User: Which surface of 4a-hydroxytetrahydrobiopterin dehydratase from Alphaproteobacteria does this minibinder cover?

Target: MEDGWREADGALLKSFRFRDFSEAFGFLARVALHAEKVDHHPEFTSVWNRVDFRLTSHDRGGVTERDHALAAAIDALDQRTSA

Starting binder: SEDEEEAVAMVDEYSEEDRKLLAKMLKKIVDQVVAQAAERGDPELERFAAELKTAIERLMASYKDLKLFKRMFRELLRAAGKVLAENNLTVNLS

Predicted complex (target, then binder):
Amino acid sequence: MEDGWREADGALLKSFRFRDFSEAFGFLARVALHAEKVDHHPEFTSVWNRVDFRLTSHDRGGVTERDHALAAAIDALDQRTSA
Amino acid sequence: SEDEEEAVAMVDEYSEEDRKLLAKMLKKIVDQVVAQAAERGDPELERFAAELKTAIERLMASYKDLKLFKRMFRELLRAAGKVLAENNLTVNLS
Repeated sequence: MEDGWREADGALLKSFRFRDFSEAFGFLARVALHAEKVDHHPEFTSVWNRVDFRLTSHDRGGVTERDHALAAAIDALDQRTSA
Repeated sequence: SEDEEEAVAMVDEYSEEDRKLLAKMLKKIVDQVVAQAAERGDPELERFAAELKTAIERLMASYKDLKLFKRMFRELLRAAGKVLAENNLTVNLS
């Protein structure tokens, strides 16, 4: 579930693109809810139908197992289109 | 739109506690968007951001009532679309 994530500059990076804004924002809402439940939050940049994530552990100065877990959870939240 | 309704329909699966958490996190997003809109100094963007700020306050007030929350979430989606349709905005949820 880490397909498309790349590690650079102490962070995991991945971009997601959706059909339109509503789908992208709905996805962000689900990611935000998950992040609060696990107390680990991404940084993201959003442009219309594209969301660019940056995952890092600020308190550890780089990528940790928590970032990998968050990446997998974000990928899982995106899997609805395969059904 | 059809995708807007799908996003709203997913809210049916959320508990009252989940809706409260979702509104909290969305407020963090909205607050950063509003701040970035103010920094850019574009009057139209600032007007849309003010509408977005109103929408999030209404969403936060509605989390105990699923039907009202869904309506406020739909209004939030519409307001956010106005702001984000033309702009790159960076948000940190940590």

Reply: It covers a largely hydrophobic helical face, including target Phe21, Phe25, Ala29 and Leu33, and pairs with the neighboring strand at target Phe44 and Ser46. All structures here, and all judgments of stronger, weaker or unchanged binding, are computed rather than measured.

User: What does changing binder leucine 84 to serine do?

Reply: Leu84, in the fourth helix, rests against target Phe21. The variant is predicted to bind about as well as the start, which is kept. Serine only grazes target Trp48, but the binder shifts, and new contacts with target Phe25 may compensate.

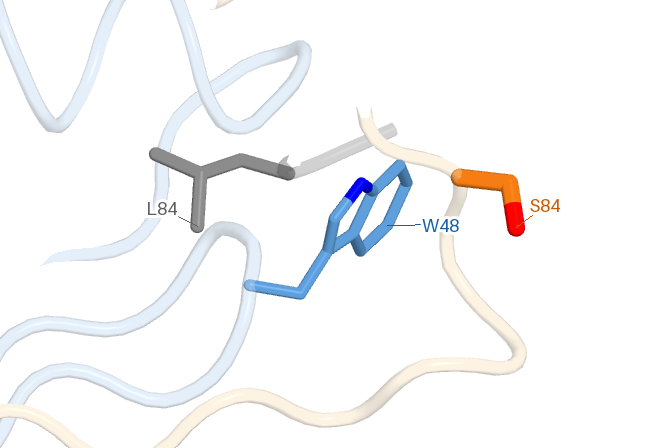
Leucine 84 to serine near target Trp48, with the old binder overlaid on the new pose (old side chain gray, new orange, target residues blue). In every panel, a dashed line is a polar contact in that particular model; the text counts only contacts that most of the models share.

User: What about aspartate 18 to phenylalanine with isoleucine 29 to aspartate?

Reply: In the second helix, Asp18 touches target Leu33 and forms a salt bridge with Lys37, while Ile29 meets target Phe44. Predicted binding is far worse, with no reliable pose. Losing the bridge or burying a charge could be responsible.

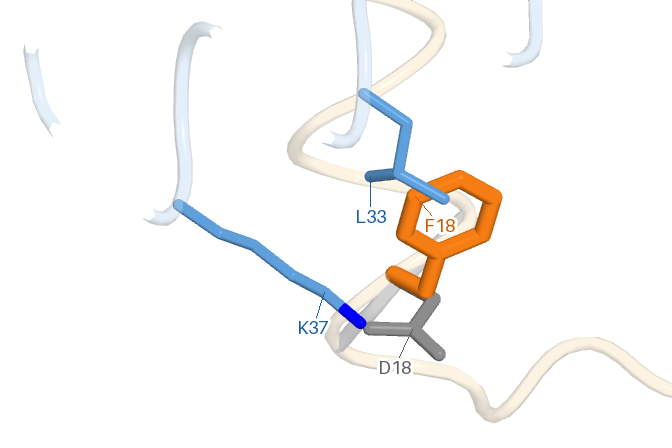
Aspartate 18 to phenylalanine, overlaid on the earlier pose, with target Leu33 and Lys37.

User: And aspartate 18 to phenylalanine with leucine 84 to tyrosine?

Reply: The original residues contact target Leu33, Lys37 and Phe21. This pair is also predicted to bind far worse. Its placement is uncertain, and neither substitution can be singled out.

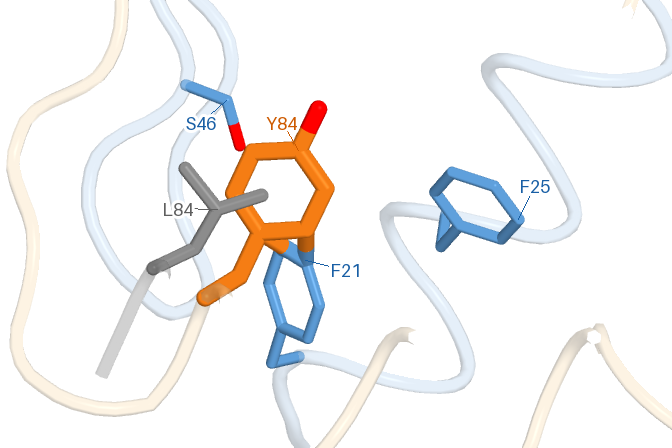
Leucine 84 to tyrosine, with target Phe21, Phe25 and Ser46.

User: What about leucine 84 to phenylalanine alone?

Reply: Leucine's partner is target Phe21. The variant is predicted to bind better and becomes the best design so far. Phe84 keeps that contact, reaches target Ser46 and makes a backbone hydrogen bond with Trp48. The larger ring probably fills the space more fully.

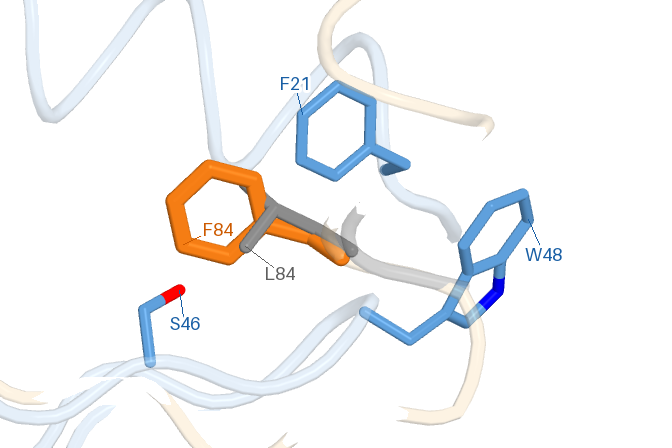
Leucine 84 to phenylalanine, with target Phe21, Ser46 and Trp48.

User: Building on that, threonine 90 to tryptophan?

Reply: Thr90, on the binder's strand, touches target Glu43 and hydrogen-bonds to Thr45. Predicted binding hardly changes, so threonine stays. Tryptophan lies against both residues, perhaps trading the hydrogen bond for comparable packing.

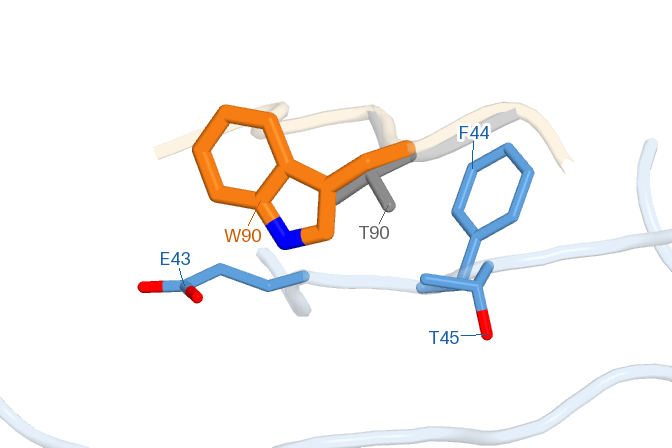
Threonine 90 to tryptophan, with target Glu43, Phe44 and Thr45.

User: How does aspartate 18 to proline fare?

Reply: Asp18 contacts target Leu33 and pairs with Lys37. This variant is predicted to bind worse. Proline loses the salt bridge, scarcely reaches Leu33 and may distort the helix.

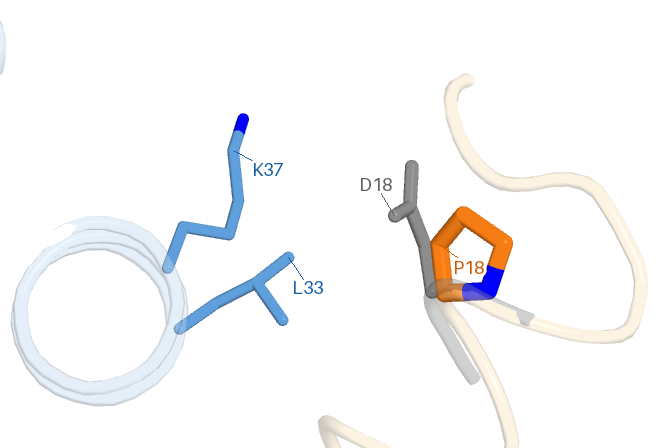
Aspartate 18 to proline, with target Leu33 and Lys37.

User: And leucine 77 to glycine with phenylalanine 84 to aspartate?

Reply: In the fourth helix, Leu77 meets target Ser22 and Phe25, while Phe84 engages target Phe21, Ser46 and Trp48. Binding is predicted to be far worse, and no dependable pose emerges. Together, the substitutions probably strip away too much hydrophobic surface.

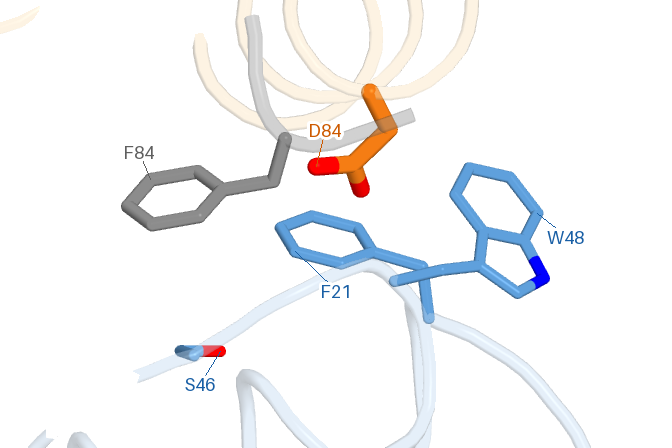
Phenylalanine 84 to aspartate, overlaid on the earlier pose, with target Phe21, Ser46 and Trp48.

User: What about alanine 85 to valine?

Reply: Ala85, also in the fourth helix, sits against target Trp48. The variant is predicted to bind similarly and is not kept. Valine only brushes target Val47 and Trp48, apparently adding little.

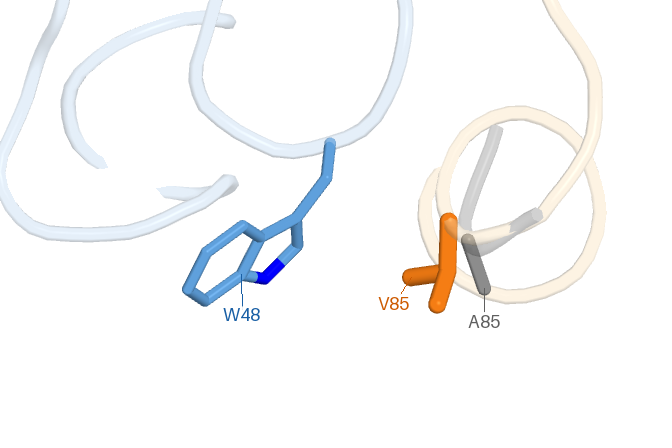
Alanine 85 to valine, with target Trp48.

User: And aspartate 3 to serine with alanine 85 to isoleucine?

Reply: Asp3, in the first helix, pairs with target Arg19 but lies against the like-charged Asp20; Ala85 touches target Trp48. This variant is predicted to bind better, so both substitutions carry forward. Ser3 hydrogen-bonds to target Arg19 and Asp20, and Ile85 keeps the Trp48 contact. Reduced repulsion or fuller packing could explain the gain, but their shares are unknown.

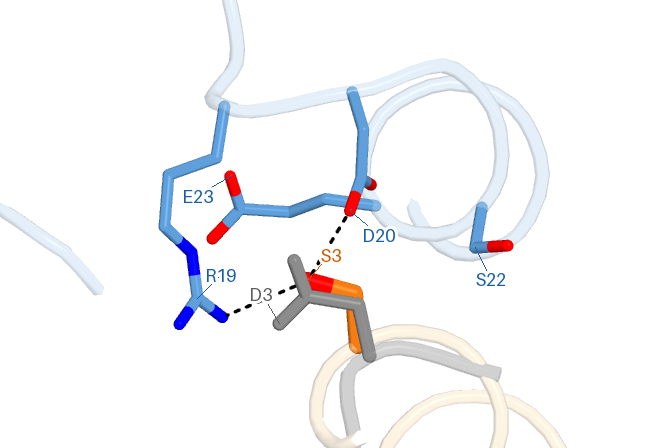
Aspartate 3 to serine, with target Arg19, Asp20, Ser22 and Glu23.

User: What does leucine 22 to glutamate do?

Reply: Leu22, in the second helix, covers target Ala29 and Leu33. The variant is predicted to bind far worse than the best design so far. Glutamate retains only Ala29, and binder Leu93 loses some packing too. A charge probably suits this nonpolar patch poorly.

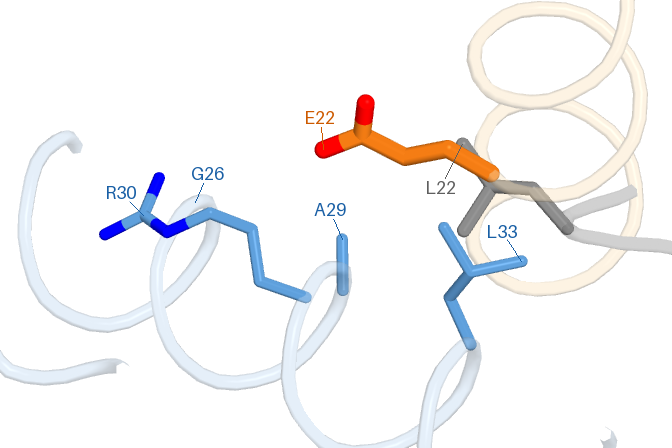
Leucine 22 to glutamate, with target Gly26, Ala29, Arg30 and Leu33.

User: And glutamate 4 to serine?

Reply: Glu4, in the first helix, skims target Ser22. Predicted binding stays level, and glutamate remains. Serine makes equally faint contact, suggesting a peripheral position.

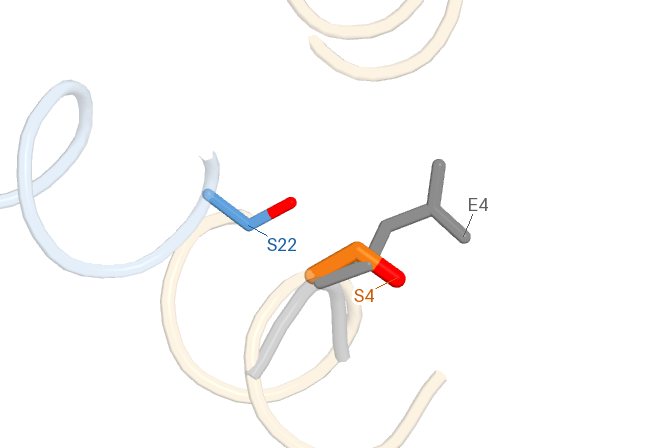
Glutamate 4 to serine, with target Ser22.

User: What about serine 3 to glutamate with leucine 93 to tyrosine?

Reply: Ser3 hydrogen-bonds to target Arg19 and Asp20. Leu93, in the binder's tail, nestles among target Ala32, His41, Pro42 and Phe44, bonding to Pro42's backbone. The pair is predicted to bind far worse. Glu3 instead touches target Glu23, while Tyr93 keeps only His41 and Phe44. Repulsion, crowding or both may be responsible.

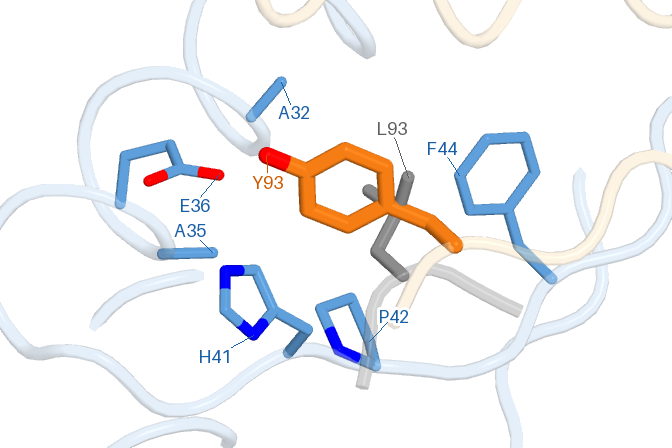
Leucine 93 to tyrosine, with target Ala32, Ala35, Glu36, His41, Pro42 and Phe44.

User: How about isoleucine 29 to methionine?

Reply: Ile29 leans on target Phe44. The variant is predicted to bind about equally well and is not adopted. Methionine reaches target Phe25 as well, so either hydrophobic side chain seems adequate.

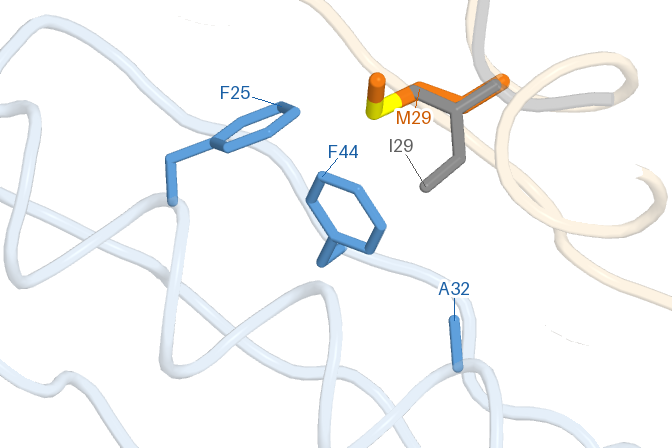
Isoleucine 29 to methionine, with target Phe25, Ala32 and Phe44.

User: And leucine 93 to glutamate?

Reply: Leu93 occupies the pocket between target Ala32, His41, Pro42 and Phe44. Far worse binding is predicted. Glutamate holds only His41 and loses the backbone bond, probably because the pocket cannot repay the cost of removing a charge from water.

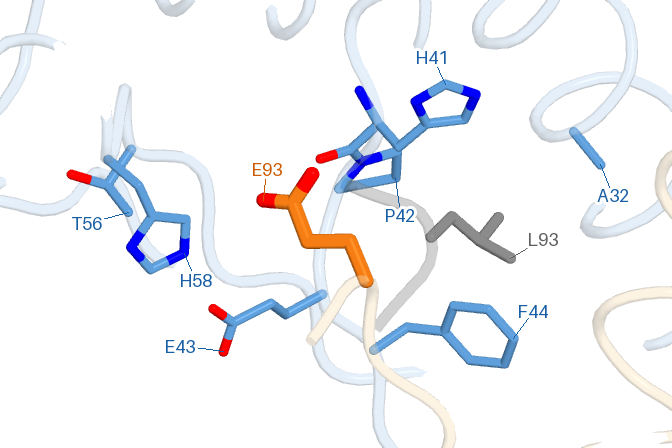
Leucine 93 to glutamate, with target residues including Ala32, His41, Pro42 and Phe44.

User: What about asparagine 88 to glutamate?

Reply: Asn88, in the loop before the binder's strand, lightly contacts target Thr45, Ser46, Val47 and Arg50. This variant is predicted to bind better, making it the best design so far. Glu88 settles against Thr45 and Val47 and forms a salt bridge with Arg50. Its extra reach and complementary charge likely both help.

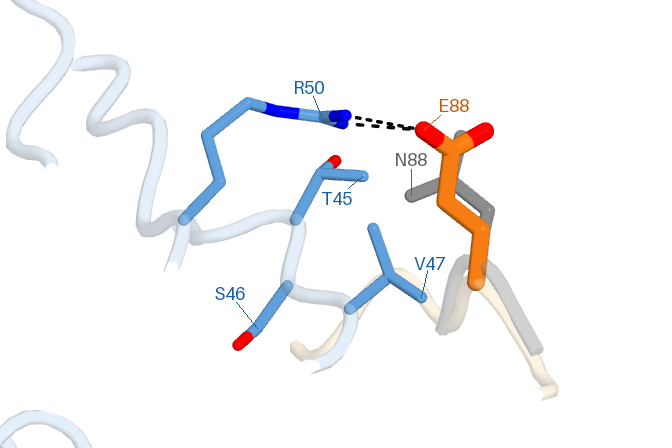
Asparagine 88 to glutamate, with target Thr45, Ser46, Val47 and Arg50.

User: And glutamate 2 to aspartate?

Reply: Glu2, in the first helix, just reaches target Arg19. Predicted binding is essentially unchanged, so glutamate stays. Aspartate has no lasting target contact, suggesting the original contributes little.

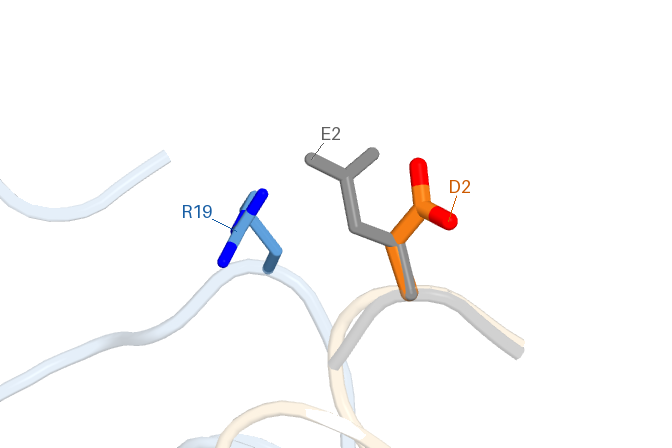
Glutamate 2 to aspartate, with target Arg19.

User: What does phenylalanine 84 to tyrosine do?

Reply: Phe84 lies against target Phe21 and Ser46 and bonds to Trp48's backbone. The variant is predicted to bind far worse. Tyrosine keeps the packing but loses that bond, and binder Glu88 now lies near the like-charged target Asp52. The added hydroxyl may not fit, displacing the backbone, whereas the much smaller serine needs little room.

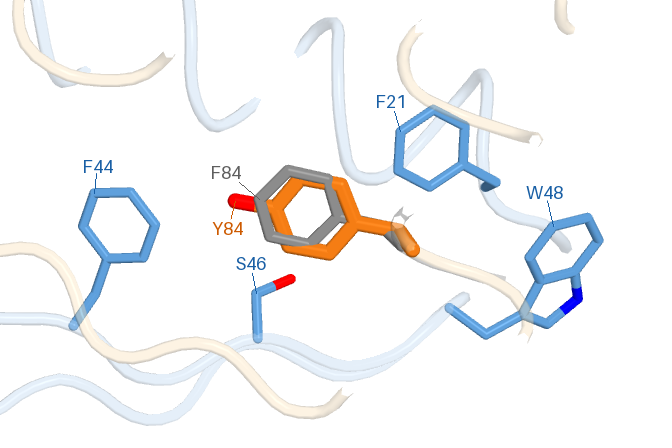
Phenylalanine 84 to tyrosine, with target Phe21, Phe44, Ser46 and Trp48.

User: How about glutamate 4 to glutamine?

Reply: Glu4 has only a glancing contact with target Ser22. The variant is predicted to bind much the same and is set aside. Glutamine also grazes Ser22, so the charge seems unimportant.

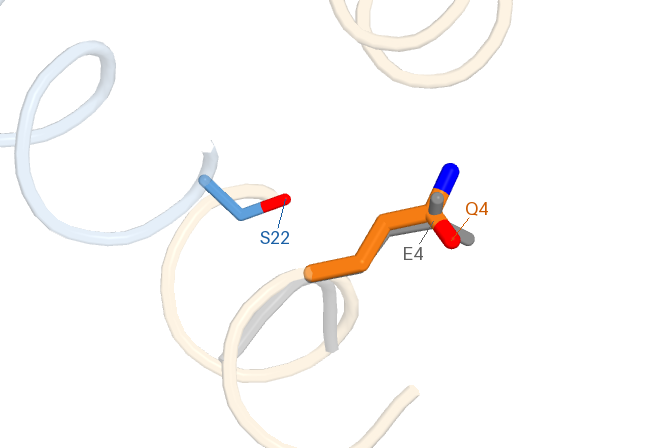
Glutamate 4 to glutamine, with target Ser22.

User: And glutamate 4 to serine, now with binder Glu88 present?

Reply: Glu4 still skims target Ser22. Again predicted binding holds steady, and glutamate stays. Serine remains marginal, and small contact changes elsewhere appear not to matter.

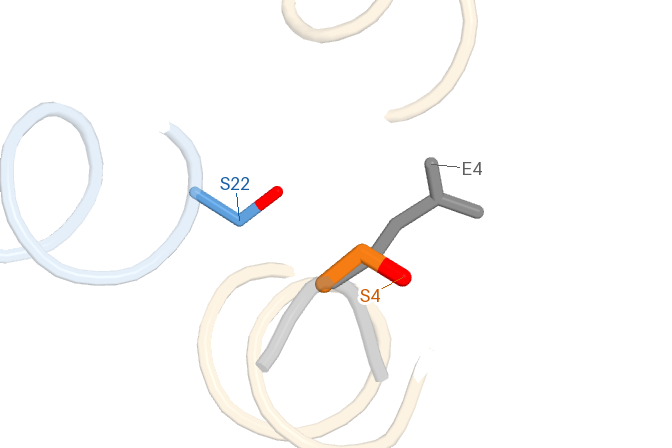
Glutamate 4 to serine, beside target Ser22.

User: Which design is best overall, and what does this target want?

Reply: The best combines aspartate 3 to serine, leucine 84 to phenylalanine, alanine 85 to isoleucine and asparagine 88 to glutamate. It is predicted to bind far better than the start.

Its sequence: SESEEEAVAMVDEYSEEDRKLLAKMLKKIVDQVVAQAAERGDPELERFAAELKTAIERLMASYKDLKLFKRMFRELLRAAGKVFIENELTVNLS

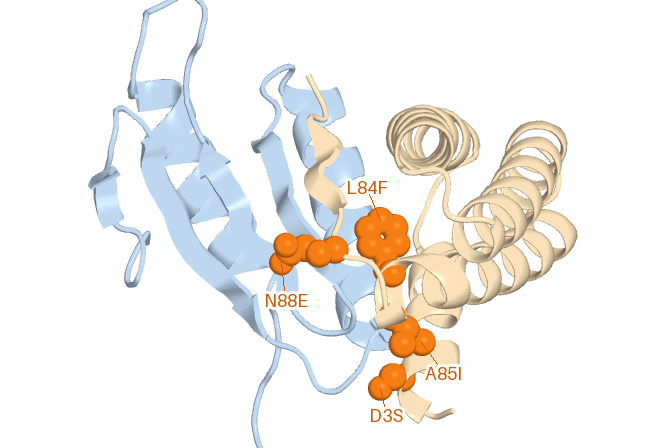
The final complex, with the target pale blue, the binder pale orange and the substituted side chains as orange spheres.

The predictions favor hydrophobic binder residues at 22, 29 and 77, covering target Phe25, Ala29, Leu33 and Phe44. Binder Leu89 and Val91 pair with the target's strand through their backbones, flanked by phenylalanine at 84 against target Phe21 and leucine at 93 in the pocket by target Pro42.

At the edges, they favor acidic residues at binder 18 and 88, facing target Lys37 and Arg50, and the combination of binder Ser3 and Ile85. Binder positions 2, 4 and 90 tolerate the substitutions tried. The predictions argue against proline at 18, tyrosine at 84, and negative charge on the hydrophobic face, most clearly at 22 and 93.